Antibody Fv variants against the putative mRNA interferase YoeB

The target was the putative mRNA interferase YoeB from Bacteroidota: MTFYKIAFTDEARNDVILSKKSNKQVYKKLVALFLELEEHPRTGTGKPKQLKTGKYAGMYSRRITDGHRLVYSINDNTCIVLVLSARDHYGDK

The starting Fv, numbered sequentially along each chain, was: VH: QVQLVQSGAEVKKPGASVKVSCKASGYTFDTEPMHWVRQAPGQGLEWMGYIRPFIDYTKYNEKFKGKATMTSDTSASTAYMELSSLRSDDTAVYYCARLKHKGTKDDDYWGQGTTVTVSS VL: DIVMTQSPSTLSASVGDRVTITCKASQSINIYLAWYQQKPGKAPKLLISDASNLESGVPSRFSGSGSGTEFTLTISSLQPDDFATYFCQQLVGSTVTFGQGTKLEIK

A model of the two together, with the target as the first chain:
């Protein structure tokens, strides 16, 4: 089992801070997802998948709640998961 | 330059509590786990657990559940570890540490240690 | 939890000797083993990470090897500064365990 370090972009940090202040359900799920990412970044809850198109092509996503998704990259050479976004995804449709 | 500076030595009586602080500088405090490790006199190193300040998550070594409480203040870049219901066998040096993770450029950093002495 | 067992508990040696300390894990930890040196009154100092990766500023007489469940720390020619206690450590998953330590003493 490989332990991954979780890192955040400034944008992702702000997304998490906002959810902590304003959406307890989203925040609770985010914390659970981050703990999963540390141990198994490609498997687990939230239907993890690799994105094929758009500005996040090649990155991974998981559902947080209905209408919200977590977007992240995986670097197996450094064992770092970089969280890029943790917000609603209405603009992705 | 990364630094972990711990609070000073404490002498306590059995049944009291103590709160050790660990002030971090030189890195992004809230996203890195902060570990706590104890060392009783003449003994080895014993991992107590860690806190992740940003997501306010703690993981305890089962041995220390109910004895230790780890908290943090991200605005002050400070981690805390509180020991309750002190007994003489809680006498030890307590370290905070940022432990190196595989494949990262981060280095290993330890506080100077805080001696807690519990005696009647 | 993964139990880390070091041997020997105490090792007496002379300057110039080659010394070997072993660490055994109760289950496979791949290569994710660290070696620490600790002198009295000081915090532990990381010497080797990932079983064999020598940390910056650590003398080349130190080396590590092993994988899975068995690991060794070797000092090829012991120097006066090397008399200390040595700990192995695993950080696999979300928990940490240390070996019980090996005290390296002057003969």
């Amino acid at each position: 089992m490989t332990f991954y370090k979780i890192a955040f972009t400034d944008e992702a940090r702000n997304d998490v801070i906002l959810s902590k202040k304003s959406n307890k359900q989203v925040y609770k799920k985010l914390v659970a997802l981050f703990l999963e990412l540390e141990e198994h970044p490609r498997t687990g809850t939230g239907k993890p998948k690799q994105l094929k198109t758009g500005k996040y092509a090649g990155m991974y996503s998981r559902r947080i709640t209905d209408g919200h998704r977590l977007v992240y990259s995986i670097n197996d050479n450094t064992c770092i998961v970089l969280v890029l976004s943790a917000r609603d995804h209405y603009g992705d449709k | 330059q990364v630094q972990l500076v711990q609070s000073g030595a404490e002498v306590k009586k059995p049944g009291a509590s103590v709160k050790v602080s660990c002030k971090a500088s030189g890195y992004t405090f809230d996203t890195e786990p902060m570990h706590w490790v104890r060392q009783a006199p003449g003994q080895g190193l014993e991992w107590m657990g860690y806190i992740r300040p940003f997501i306010d998550y703690t993981k305890y070594n089962e041995k220390f559940k109910g004895k230790a409480t780890m908290t943090s203040d991200t605005s002050a870049s400070t981690a805390y570890m509180e020991l309750s219901s002190l007994r003489s066998d809680d006498t030890a040096v307590y370290y905070c540490a940022r432990l190196k993770h595989k494949g990262t450029k981060d280095d290993d950093y330890w506080g100077q240690g805080t001696t807690v002495t519990v005696s009647s | 939890d993964i139990v880390m067992t070091q041997s020997p508990s105490t090792l007496s040696a002379s300057v110039g000797d080659r010394v070997t300390i072993t660490c055994k894990a109760s289950q496979s930890i791949n290569i994710y083993l660290a070696w620490y040196q600790q002198k009295p009154g000081k915090a532990p100092k990381l010497l080797i990470s990932d079983a064999s990766n020598l940390e910056s500023g650590v003398p080349s007489r130190f080396s590590g090897s092993g994988s899975g469940t068995e690991f060794t720390l070797t000092i090829s020619s012991l120097q006066p500064d090397d008399f200390a206690t040595y700990f192995c450590q695993q950080l696999v998953g979300s928990t940490v365990t240390f070996g019980q330590g090996t005290k390296l003493e002057i003969k």

Nothing was measured in a laboratory; every structure was predicted, and every effect was judged from the computed interface.

Round 1 tested heavy Y57H in CDR-H2, where the tyrosine rested against target L35. Predicted affinity was essentially unchanged, and the starting design remained the parent sequence. Histidine also lay against target L35, suggesting that either ring could cover this hydrophobic helix residue.

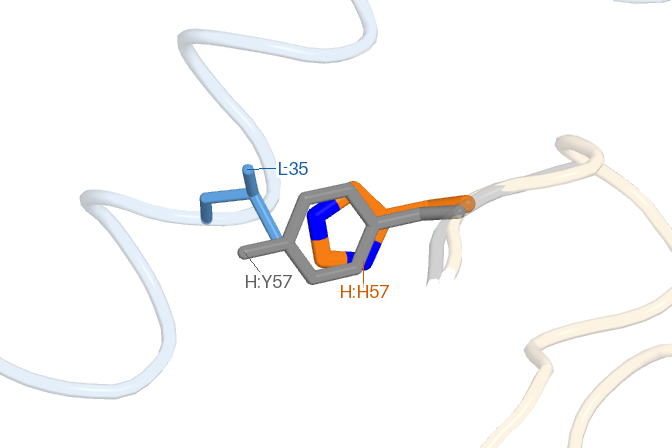
Heavy Y57H beside target L35, with the old side chain in gray, the new one in orange and the target in blue. These views use one predicted model apiece and draw its polar contacts as dashes; only those that persist from model to model count as bonds in the text.

Round 2 combined heavy T31M, heavy E32K and light V92L. Heavy T31 had contacted target F8, heavy E32 had formed a salt bridge with target K5, and light V92 had grazed target M1. Predicted affinity fell, and the set was dropped. The methionine still met target F8, and the leucine only brushed target M1 and T2, but the lysine put a positive charge beside target K5. Turning attraction into repulsion was the likeliest cause, although no substitution was tested alone.

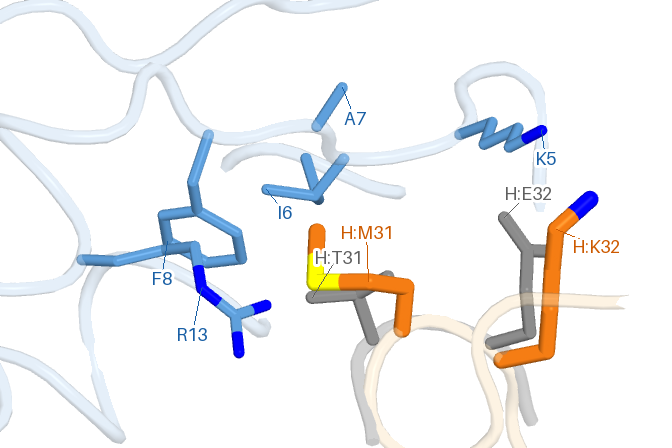
Heavy T31M and E32K with target K5, I6, A7, F8 and R13.

Round 3 introduced heavy H101Y in CDR-H3. The histidine had lain along target F3, Y4 and K5 and hydrogen-bonded to the F3 backbone. The substitution was predicted to be harmless but was not adopted. Tyrosine retained only the packing against target F3, and the contacts did not explain why the losses cost nothing.

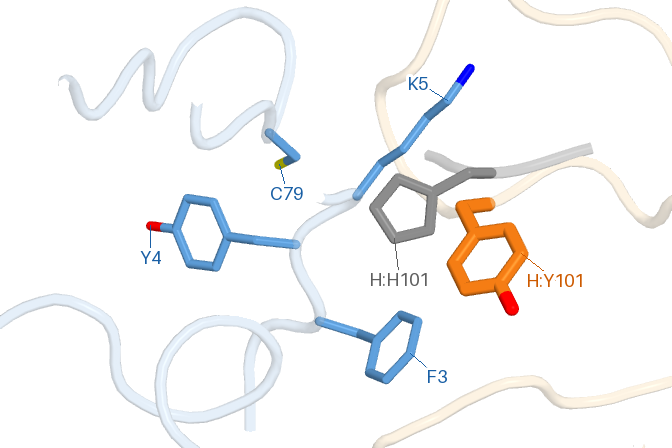
Heavy H101Y with target F3, Y4, K5 and C79.

In round 4, light S94T altered a CDR-L3 serine that skimmed target F3 and E39. Predicted affinity held level, so the parent sequence stood. Threonine made only glancing contact with target E39, as might be expected of a conservative change at the rim. Heavy H101 gained a hydrogen bond to the target C79 backbone without evident benefit.

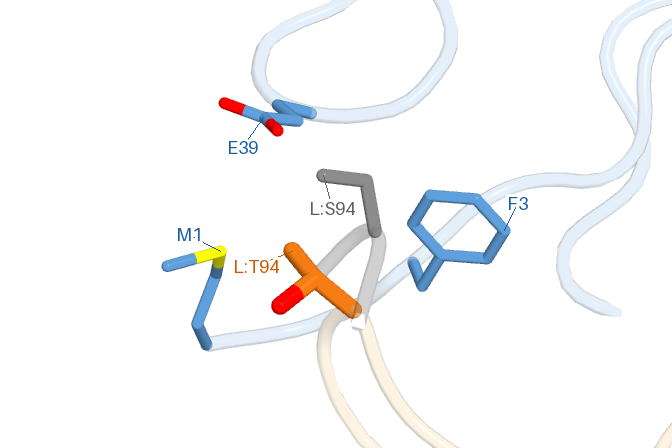
Light S94T near target M1, F3 and E39.

Round 5 used heavy D106E to lengthen a CDR-H3 residue that formed a salt bridge with target K5. The variant was predicted to bind about as tightly as the parent sequence and was set aside. Glutamate preserved the bridge, suggesting that either acid could reach the lysine. Elsewhere, heavy H101 bonded to the target C79 backbone and light S94 settled against target F3.

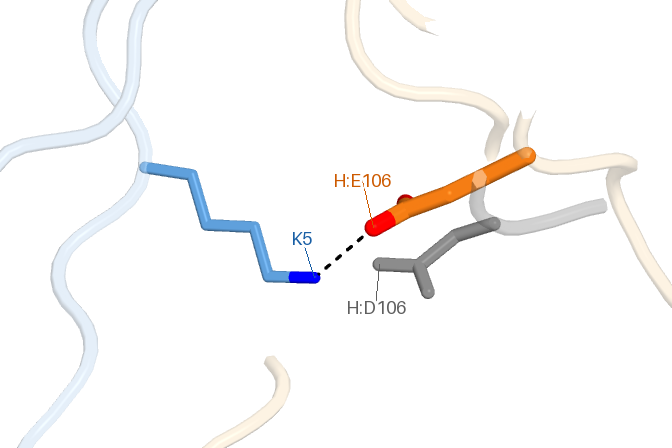
Heavy D106E beside target K5.

Round 6 tested heavy R52V in CDR-H2, where the arginine formed a salt bridge with target E38. Predicted affinity hardly moved, and arginine was retained. Valine made no consistent contact, but heavy Y50 now hydrogen-bonded to target E38, which may have offset the lost bridge. Heavy I55 also shifted its packing from target V31 to Y27.

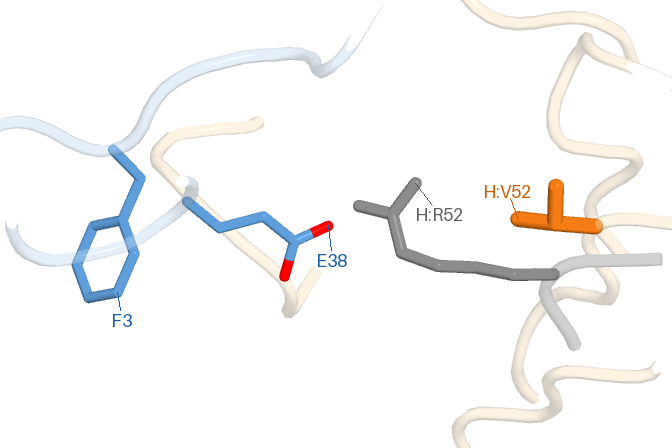
Heavy R52V with target F3 and E38.

Round 7 brought together heavy T31D, I55L and G103R. The threonine had touched target F8, the isoleucine had packed against target V31 and F34 with a backbone hydrogen bond to Y27, and the glycine had lacked a regular partner. Predicted affinity increased, and this variant became the parent sequence.

Heavy D31 formed a salt bridge with target R13, while heavy L55 kept the contacts with target Y27 and F34. Heavy R103 lay against target C79 and hydrogen-bonded to target T2 and the D76 backbone. The added charge pair and the arginine's long reach into the target loops were both plausible contributors, but their effects were not separated.

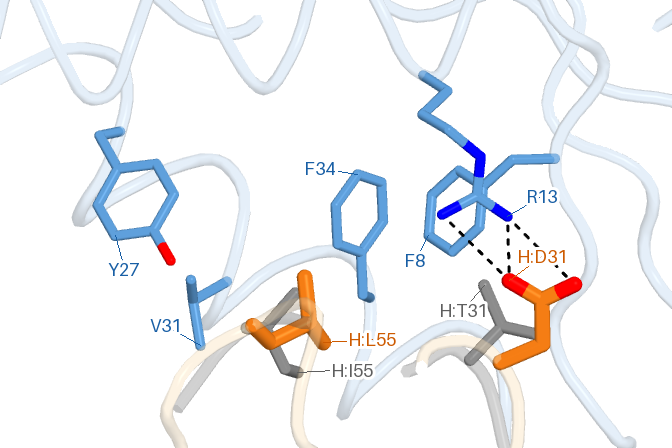
Heavy I55L and T31D with target F8, R13, Y27, V31 and F34.

In round 8, heavy P33K replaced a CDR-H1 proline that had no lasting contact with the target. The variant was predicted to bind more tightly and was carried forward. The lysine formed a salt bridge with target E38, so the gain probably came from placing a complementary charge at a previously unused position.

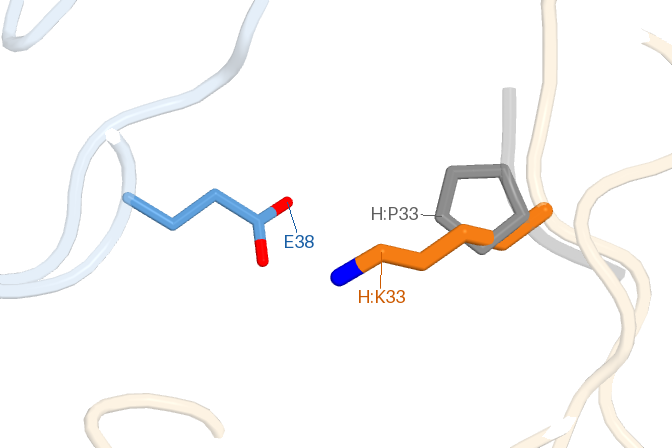
Heavy P33K beside target E38.

Round 9 applied heavy R52G to the arginine that was still paired with target E38. Removing the side chain was predicted to be harmless, and the parent sequence was kept. Glycine made no stable contact. With heavy K33 also engaging target E38, the arginine's bridge appeared dispensable.

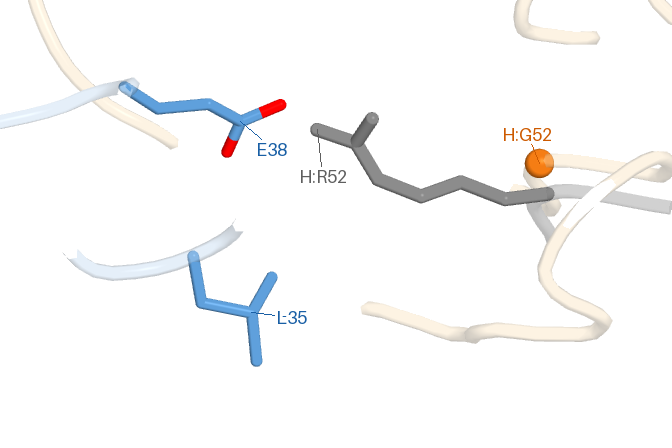
Heavy R52G with target L35 and E38.

Round 10 examined light V92S, at a valine in marginal contact with target M1 and F3. By the model, the variant was no more or less likely to bind, and it was not retained. Serine only grazed target M1, so there was probably little interaction here to lose.

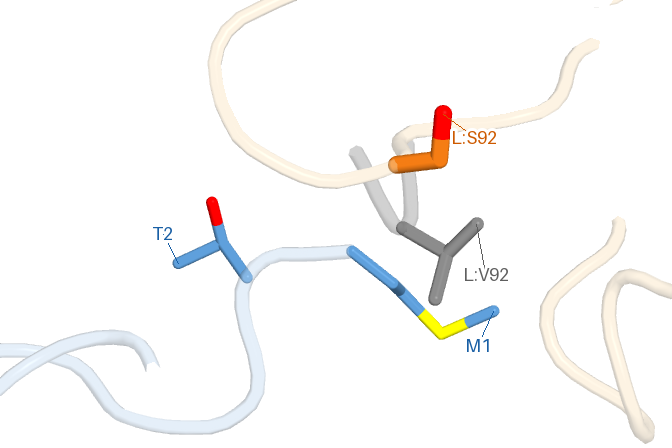
Light V92S near target M1 and T2, with the old binder overlaid on the new pose.

In round 11, light G93L added a side chain where glycine had just reached target F3. Predicted affinity stayed about the same, leaving the parent sequence in place. Leucine packed against target M1, but contact with a possibly mobile chain end may have been worth little.

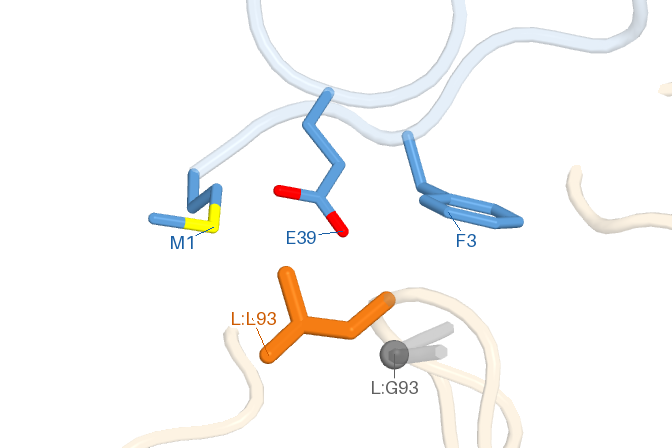
Light G93L with target M1, F3 and E39.

Round 12 tested heavy D31W, replacing the aspartate paired with target R13. Predicted affinity decreased, and the aspartate stayed. Tryptophan leaned on target F8 but could not form the salt bridge. This suggested that a negative charge near target R13 was worth more than a bulky aromatic contact at this position.

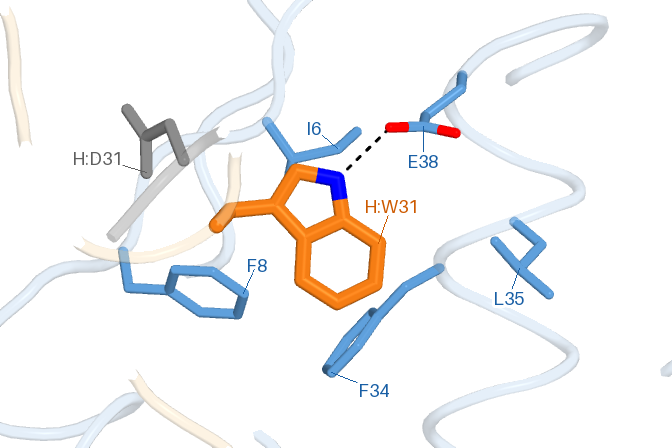
Heavy D31W with target I6, F8, F34, L35 and E38, with the old binder overlaid on the new pose.

Round 13 introduced light S94F at the serine bordering target F3 and E39. There was no appreciable change in predicted affinity, and the substitution was left out. Phenylalanine rested on target E39, light V92 met target F3, and heavy D56 formed a salt bridge with target K20. Heavy R103 lost its bond to the target D76 backbone, so gains and losses may have cancelled.

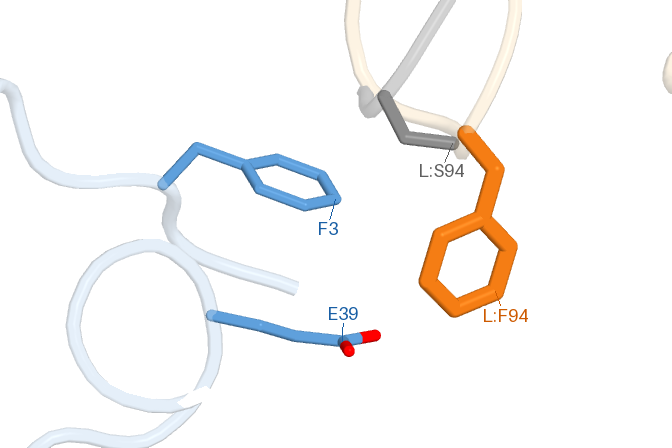
Light S94F beside target F3 and E39.

Round 14 combined heavy Y57K, heavy H101E and light S94K. In the parent sequence, the tyrosine covered target V31 and L35, the histidine lay against target Y4 and K5, and the serine brushed target F3 and E39. Predicted affinity fell sharply, and the variant was discarded.

Heavy K57 reached only target V31, heavy E101 had no persistent contact, and light K94 formed a salt bridge with target E39. Earlier exchanges of one ring for another had been tolerated at both heavy positions. Replacing those rings with charged side chains therefore probably cost more packing than the new bridge repaid, although the loss could not be assigned to any one substitution.

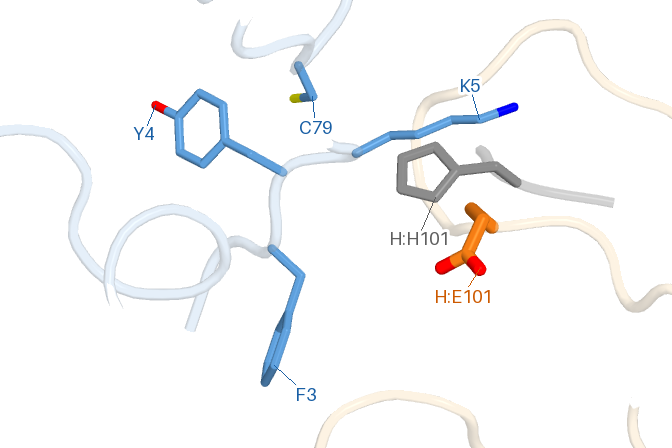
Heavy H101E with target F3, Y4, K5 and C79.

In round 15, heavy R52W replaced the arginine bridged to target E38. Predicted affinity rose, making this the new parent sequence. Tryptophan packed against target I6 and F8 on a strand. Elsewhere, heavy T104 gained contact with target I80, and heavy R103 lost its bond to the target D76 backbone. Because valine and glycine had been neutral here, the gain likely came from the large ring reaching hydrophobic surface rather than from removal of the arginine.

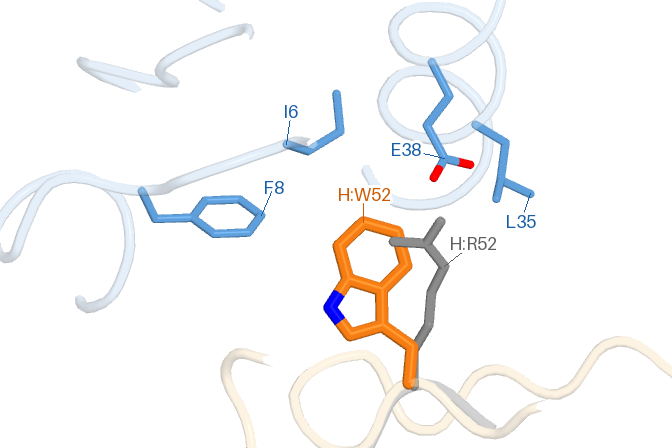
Heavy R52W with target I6, F8, L35 and E38.

Round 16 tested heavy K102L. The lysine had contacted target F3 and C79 and hydrogen-bonded to the F3 backbone. The change was predicted to be harmless but was not carried forward. Leucine made no sustained contact, and heavy T104 parted from target I80, while heavy Y57 picked up target V31. These contacts did not readily explain the tolerance.

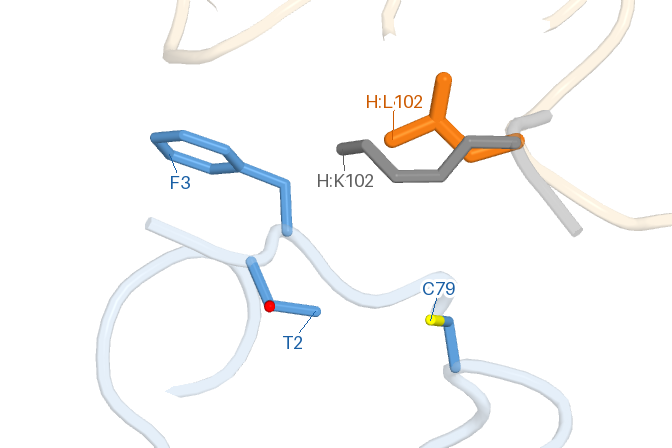
Heavy K102L with target T2, F3 and C79.

Round 17 made heavy F54L in CDR-H2, where phenylalanine sat among target F8, R13, V16 and I17. The substitution was predicted to be helpful and entered the parent sequence. Leucine kept those neighbors and added a backbone hydrogen bond to target Y27. Heavy T28 now packed against target R13, and heavy D31 against target F8 and R13. In exchange, heavy D30 lost its bridge to target R13, heavy H101 a bond to the target K5 backbone, and heavy K102 its contact with target C79. The smaller hydrophobic side chain may have let the loops settle more closely against the target.

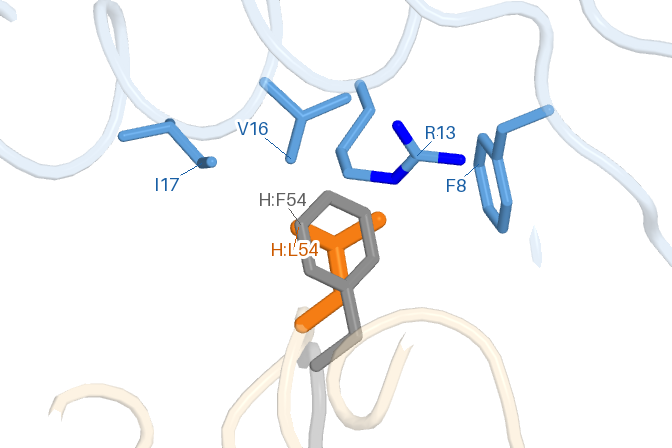
Heavy F54L among target F8, R13, V16 and I17.

In round 18, heavy D30G removed an aspartate that by then only skirted target R13 and I17. Predicted affinity was about the same, and the parent sequence was retained. Glycine had no regular contact, while heavy W52 gained packing with target L35 and heavy R103 with target C79. The acid was probably redundant because heavy D31 already paired with target R13.

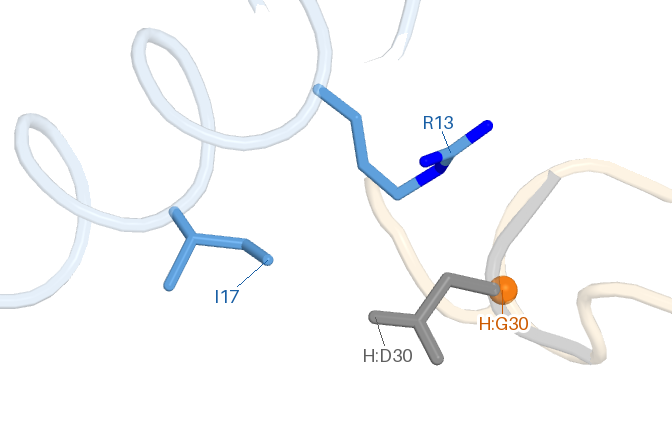
Heavy D30G near target R13 and I17.

The best design carried heavy T31D, P33K, R52W, F54L, I55L and G103R with an unchanged light chain. It was predicted to bind far more tightly than the starting Fv, and its interface was modelled with confidence. Its sequence was: VH: QVQLVQSGAEVKKPGASVKVSCKASGYTFDDEKMHWVRQAPGQGLEWMGYIWPLLDYTKYNEKFKGKATMTSDTSASTAYMELSSLRSDDTAVYYCARLKHKRTKDDDYWGQGTTVTVSS VL: DIVMTQSPSTLSASVGDRVTITCKASQSINIYLAWYQQKPGKAPKLLISDASNLESGVPSRFSGSGSGTEFTLTISSLQPDDFATYFCQQLVGSTVTFGQGTKLEIK

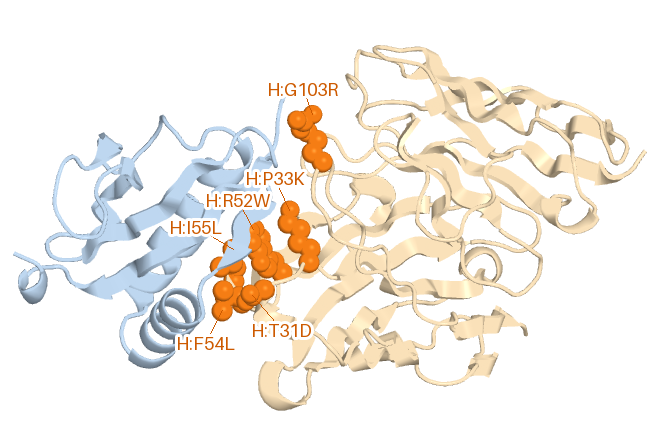
The whole final complex, with the target in pale blue, the binder in pale orange and the side chains that differ from the start as orange spheres.

Overall, the predictions favored a heavy-chain interface that combined hydrophobic packing with matched charges. Heavy position 52 did best with a large aromatic against target I6 and F8. Heavy position 54 preferred leucine to phenylalanine among target F8, R13, V16 and I17. Heavy L55 covered target V31 and F34, and the backbones of both leucines hydrogen-bonded to target Y27. Rings suited heavy position 57, against target L35, and heavy position 101, near target F3 to K5. The favored charges were an acid at heavy 31 for target R13, a lysine at heavy 33 for target E38, and acids at heavy 32 and 106 for target K5. Heavy R103 ended up bonded to the target N77 backbone, although its own contribution was never isolated.

The predictions argued against trading the acid at heavy 31 for a bulky aromatic. On the weaker evidence of combined substitutions, they also disfavored a positive charge at heavy 32 and charged replacements for the rings at heavy 57 and 101. Single substitutions at heavy 30, heavy 102 and light 92 to 94 left predicted affinity about level, even when they added contacts at the rim.